# Design review: a minibinder for a peroxiredoxin

The target is a thioredoxin-dependent peroxiredoxin from unclassified Verrucomicrobiota.

Target sequence: MLLPVAWAEAPPGVGDKAPLFQAAAHPQPVNLAAWVGRHNIVLYFYPKDFTPGCTIEACDLRDGFEALKGLDAMVLGVSYDSVESHAKFAEHYKLPFTLVADTDHKVSELYGAAREKVSARVTFIINKSGRIAWRNLTVNAKEAAAEIKAALEQLKQQEKK

Starting binder: QSAREKQREDFFDMLEYEFEQHEIALRRARGDRGAMARTLARSEEEIRELFREYAPAFDPAELRRLQERELRRLRREYRRALQ

Predicted complex (target, then binder):
Amino acid sequence: MLLPVAWAEAPPGVGDKAPLFQAAAHPQPVNLAAWVGRHNIVLYFYPKDFTPGCTIEACDLRDGFEALKGLDAMVLGVSYDSVESHAKFAEHYKLPFTLVADTDHKVSELYGAAREKVSARVTFIINKSGRIAWRNLTVNAKEAAAEIKAALEQLKQQEKK
Amino acid sequence: QSAREKQREDFFDMLEYEFEQHEIALRRARGDRGAMARTLARSEEEIRELFREYAPAFDPAELRRLQERELRRLRREYRRALQ
Repeated sequence: MLLPVAWAEAPPGVGDKAPLFQAAAHPQPVNLAAWVGRHNIVLYFYPKDFTPGCTIEACDLRDGFEALKGLDAMVLGVSYDSVESHAKFAEHYKLPFTLVADTDHKVSELYGAAREKVSARVTFIINKSGRIAWRNLTVNAKEAAAEIKAALEQLKQQEKK
Repeated sequence: QSAREKQREDFFDMLEYEFEQHEIALRRARGDRGAMARTLARSEEEIRELFREYAPAFDPAELRRLQERELRRLRREYRRALQ
């Protein structure tokens, strides 16, 4: 039987149109449709603010942020945490990118990242055509930023003709 | 204190997450004995890392007993999936 189980919804595959959404976020609400087509978008899901693995992942992305901007990438982090929690997390660790407050779990559901108490650690890159160009469904927090940078470098090469 | 209590709450949320991931991974590996074994090894390492990361929030003896219990639970779920 190929029916999905409740917590194993199928994430979008490479080549699929990225599911669009609007959501509360820090520092301001996100309408993903307004970003698509203008930038490559790193959409990374993580379990919970202030936990050790999630802090490592966010800080590594912060430390590489200028390189990601040089690859025409915007970064969106997603977890079930509130806008207030995200504001504290971003202020404490000096995070320069937007954090989506997926408190109703709908963004995580769209991307197959929803779990019972937290969002799963998965990452997507959405290209300038609005399609999933790369994904990792088994992200290791300590390796995440380097993998994302490498994927964006490959995407930039493919965009050149 | 409220910081310690928050850390303990976060720990149990992350523990539940790790067991959810273990179940999903076992289901995906069903019928592939090598992938099943690699799934167990990965899950055990994630559980050990979680306990290491949260150790300051717990009494050491309590934490050791809890870790042993949860690793046994992880292995039981693996054995059930082999059936």

All structures and binding outcomes here are computer predictions, not measurements.

## 1. M14L+Q21E

On binder helix 1, M14 rests against target P47 and Q21 hydrogen-bonds to target R115. The pair would seem to leave predicted affinity far higher, and this mutant becomes the current lead. L14 reaches both target P47 and T51, while E21 forms a salt bridge with R115. Better nonpolar packing, charge pairing or both could explain the gain.

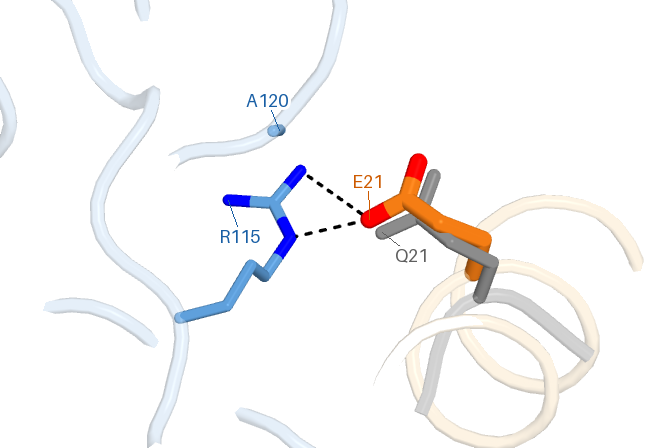
Q21E beside target R115 and A120, with the old side chain gray, the new one orange and target residues blue. Dashes in these pictures mark polar contacts in a single prediction; a bond that most other predictions lack is treated as absent in the text.

## 2. E20F+R28F

In helix 1, E20 lies against target R115 and hydrogen-bonds to the target's E116 backbone; binder R28 sits near the similarly charged R115. Predicted binding drops sharply. No reliable pose emerges, and losing the hydrogen bond may outweigh any relief from repulsion.

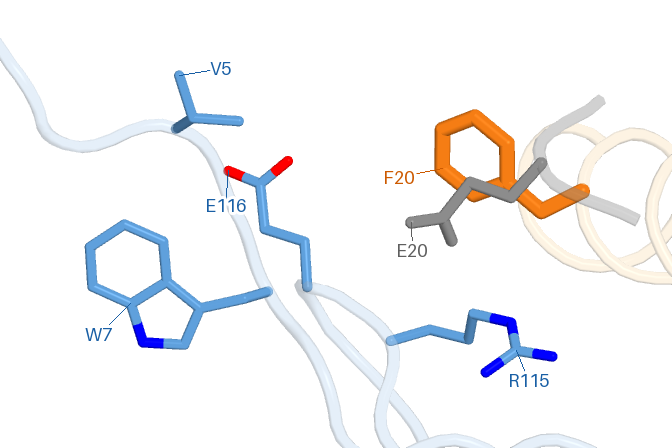
E20F with target V5, W7, R115 and E116.

## 3. I24Y+E53F

I24 on helix 1 touches target V5 and R115, and E53 on helix 2 touches target P52. Carrying both mutations, the binder is predicted to be much weaker than the current lead. Its placement is uncertain; either aromatic ring may be too bulky for its site.

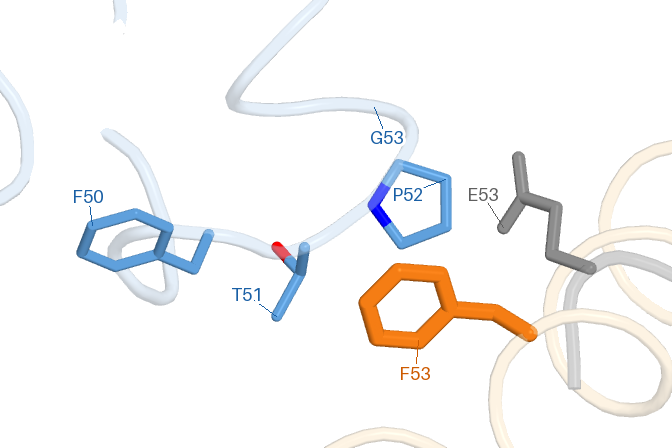
E53F with target F50, T51, P52 and G53.

## 4. E21L+E23D+I24V

Along helix 1, E21 pairs with target R115, E23 grazes target L2, and I24 meets target V5 and R115. With these mutations, the binder is expected to bind far worse. The new contacts are unresolved, but leucine cannot keep the salt bridge, a plausible cost.

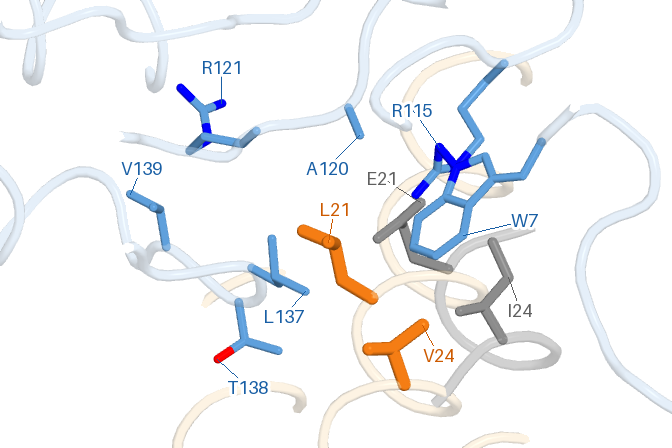
E21L+I24V with nearby target residues, including W7, R115 and A120.

## 5. D13Y+I24L+R73L

On helix 1, D13 pairs with target K48 and touches target K117, while I24 contacts target V5 and R115. R73, on helix 3, has no consistent partner. The modelled interaction suffers greatly, leaving no dependable pose. Removing an acid beside two lysines may contribute.

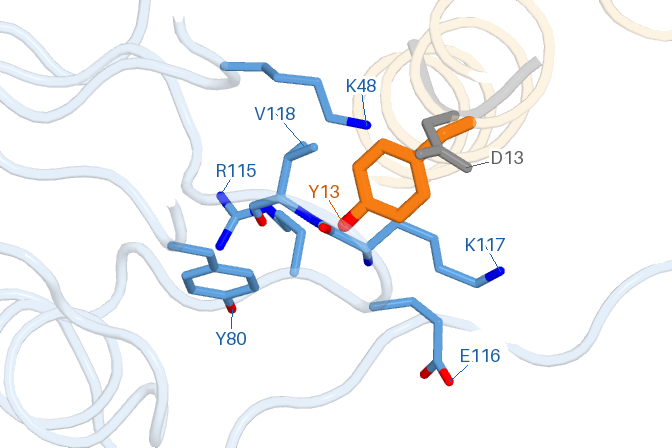
D13Y, overlaid on the current lead's pose, near target K48 and K117.

## 6. L14M+E46R

Binder L14 touches target P47 and T51, and E46 on helix 2 brushes target N140. These mutations appear to leave computed affinity far lower. The binder shifts: M14 touches only P47, and R46 hydrogen-bonds to the backbone of target V139. Losing T51 fits a preference for leucine at 14, though R46 could also drive the shift.

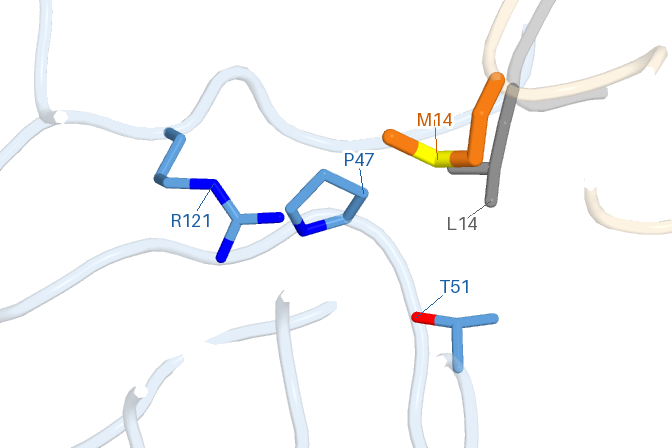
L14M with target P47, T51 and R121.

## 7. L14W+E16K+I24L

All three sit on helix 1, with L14 against target P47 and T51, E16 against target E116, and I24 against target V5 and R115. Predicted binding falls steeply, and no clear pose is found. Tryptophan may crowd the P47 surface, masking any attraction between the new lysine and E116.

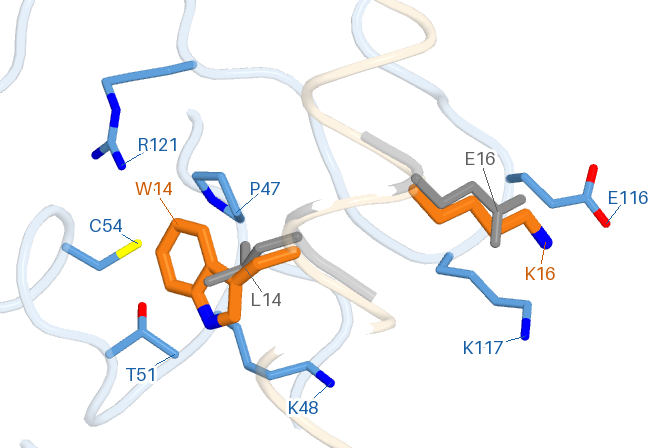
L14W+E16K, overlaid on the current lead's pose, near target P47, T51, E116 and K117.

## 8. D10L+R27Y+R73T

In helix 1, D10 lies against target K48 and T51, forming a salt bridge with the lysine, and R27 skims target P4. Binder R73 makes no lasting contact. With these mutations, the binder is predicted to be weaker than the current lead.

L10 keeps the packing without the charge, while Y27 and T73 find no steady partner. Binder D13 also loses its bridge to K48, and L14 loses target P47. Leaving K48 without either acid is a likely cause.

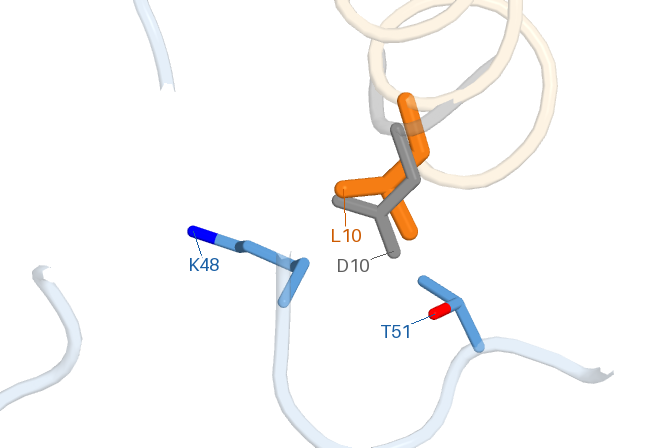
D10L with target K48 and T51.

## 9. Y17D+R80N

Y17 on helix 1 nestles among target P47, R115, V118 and A120 and hydrogen-bonds to the target's R121 backbone. R80 on helix 3 has no regular contact. If both are replaced, the binder is expected to bind far worse. The pose is unresolved, probably because a short, charged aspartate cannot replace the ring's packing or reach.

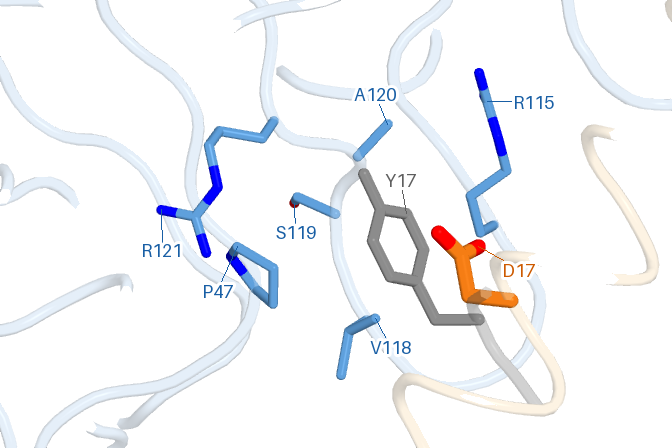
Y17D with target P47, R115, V118, A120 and R121.

## 10. S2T+L14M+A41G

Binder L14 contacts target P47 and T51; S2 in a loop and A41 in helix 2 have no stable target contacts. The predicted interaction suffers badly, with no trustworthy pose. Methionine may again fit less well, and glycine may loosen helix 2.

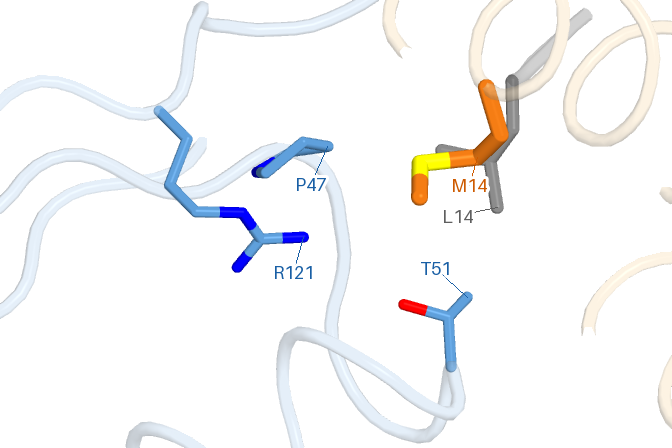
L14M beside target P47, T51 and R121.

## 11. E20M+E49L

Binder E20 engages target R115 and the E116 backbone, while E49 on helix 2 forms a salt bridge with target K142. The mutations would seem to leave modelled affinity much lower. Placement is uncertain, but neither nonpolar side chain can reproduce its glutamate's polar bond, which may explain the loss.

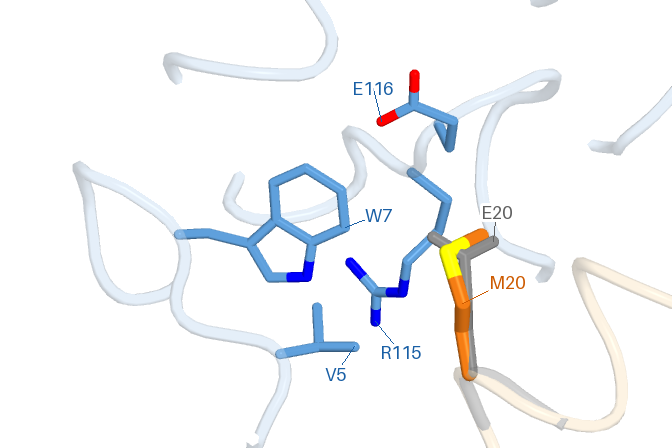
E20M, overlaid on the current lead's pose, near target R115 and E116.

## 12. D10E+E23L

Binder D10 pairs with target K48 and touches target T51; E23 only grazes target L2. Computed binding goes down sharply, without a reliable pose. Glutamate keeps the charge at 10, so length may matter there, although E23L could equally be responsible.

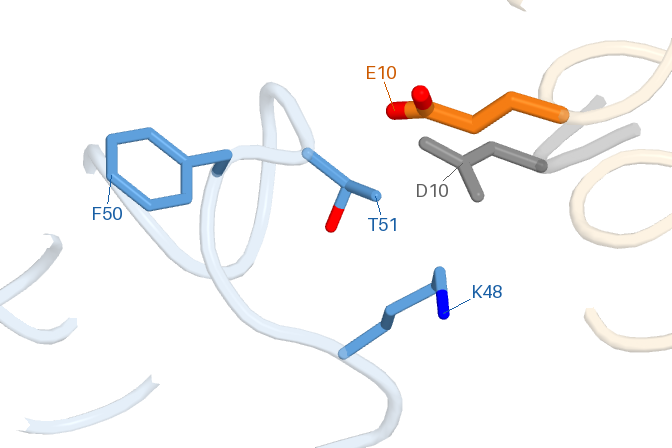
D10E with target K48, F50 and T51.

## 13. E20L+R42K+Y54F

Binder E20 contacts target R115 and the E116 backbone. On helix 2, R42 touches target T138 and hydrogen-bonds to its backbone, and Y54 rests on target P52. This mutant is predicted to be a far weaker binder than the current lead. As with the other nonpolar replacements of E20, no pose is well defined, suggesting that its hydrogen bond matters, though no mutant tests that alone.

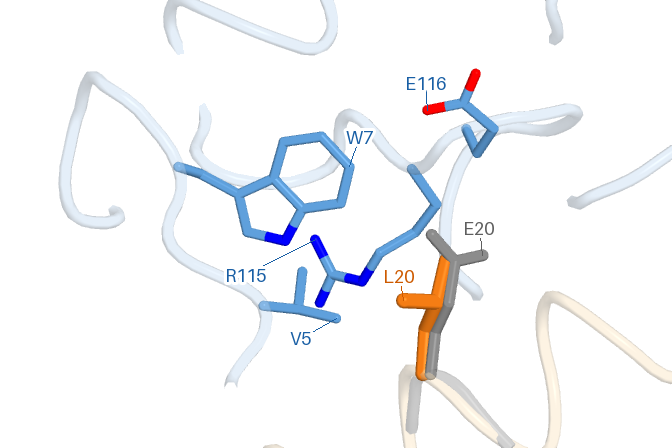
E20L, overlaid on the current lead's pose, near target R115 and E116.

## 14. E18Q+F19L+Q67E

E18 and F19 on helix 1 and Q67 on helix 3 make no sustained contact with the target. If these mutations are made, the binder is expected to bind better, and this mutant becomes the current lead. The new residues also lack steady target partners, although binder E16 gains contact with target K117. The contacts do not clearly explain the improvement, which may be indirect.

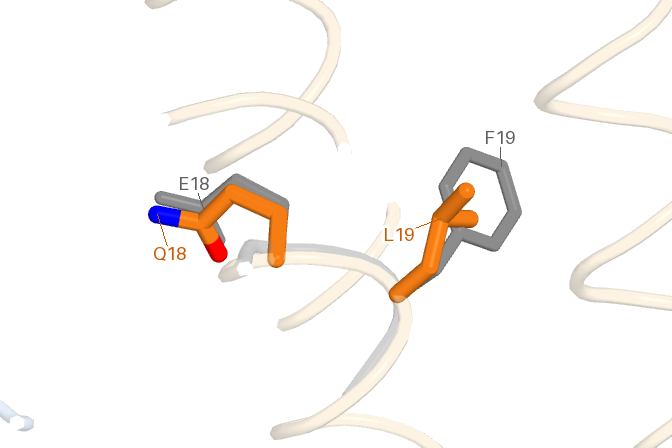
E18Q+F19L, with no target residue close enough to draw.

## 15. L14I+E23P+R28D

On helix 1, L14 touches target P47 and T51, E23 now has no steady partner, and R28 lies near target R115. The predicted interaction suffers heavily. I14 keeps only P47, P23 and D28 make no lasting contacts, and binder I24 loses R115. Isoleucine's branching may deny it T51, and proline may distort the helix.

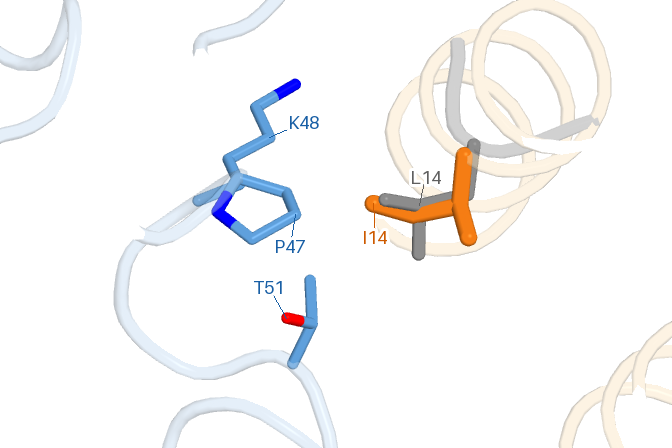
L14I with target P47, K48 and T51.

## 16. R42H+E49I+E53L

On helix 2, R42 touches target T138, E49 pairs with target K142, and E53 meets target P52. Together, the mutations appear to leave predicted affinity far lower. H42 and L53 retain their packing, but I49 loses the salt bridge. That is the likeliest cost, and new contacts from binder R28 to target P11 and the G112 backbone do not offset the decline.

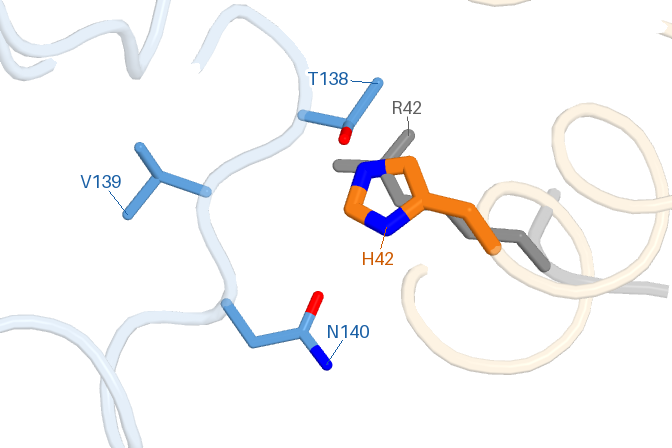
R42H with target T138, V139 and N140.

## What this target wants

The best design carries M14L+Q21E and E18Q+F19L+Q67E. It has a confidently modelled interface and is predicted to bind far better than the starting binder.

Final sequence: QSAREKQREDFFDLLEYQLEEHEIALRRARGDRGAMARTLARSEEEIRELFREYAPAFDPAELRRLEERELRRLRREYRRALQ

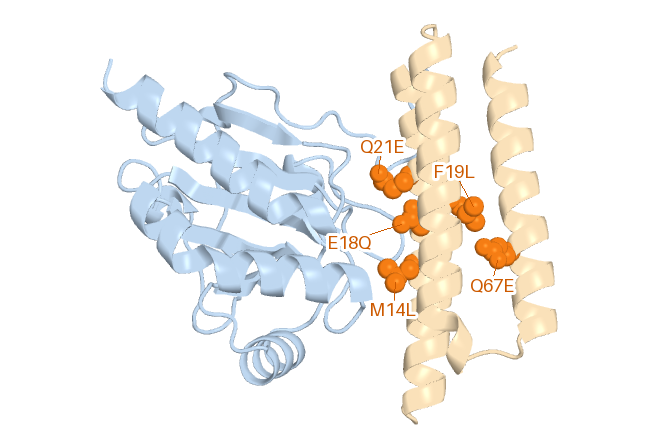
The final complex, with the target pale blue, the binder pale orange and side chains that differ from the start as orange spheres.

The predictions favor an interface carried mainly by binder helix 1, with leucine at 14 spanning target P47 and T51, and tyrosine at 17 lying among target P47, R115, V118 and A120. Acids surround this patch: binder D10 and D13 pair with target K48, E16 with target K117 and E21 with target R115, while E20 hydrogen-bonds to the target's E116 backbone. Binder I24 adds nonpolar packing against R115. On helix 2, the favored arrangement keeps E49 opposite target K142, R42 against target T138, and E53 and Y54 against target P52.

Every mutant combines mutations, so preferences at single positions remain inferences. With that caution, the predictions argue against replacing the interface acids with hydrophobic residues, reshaping L14 or I24, removing the ring at 17, or putting proline or glycine into the contacting helices.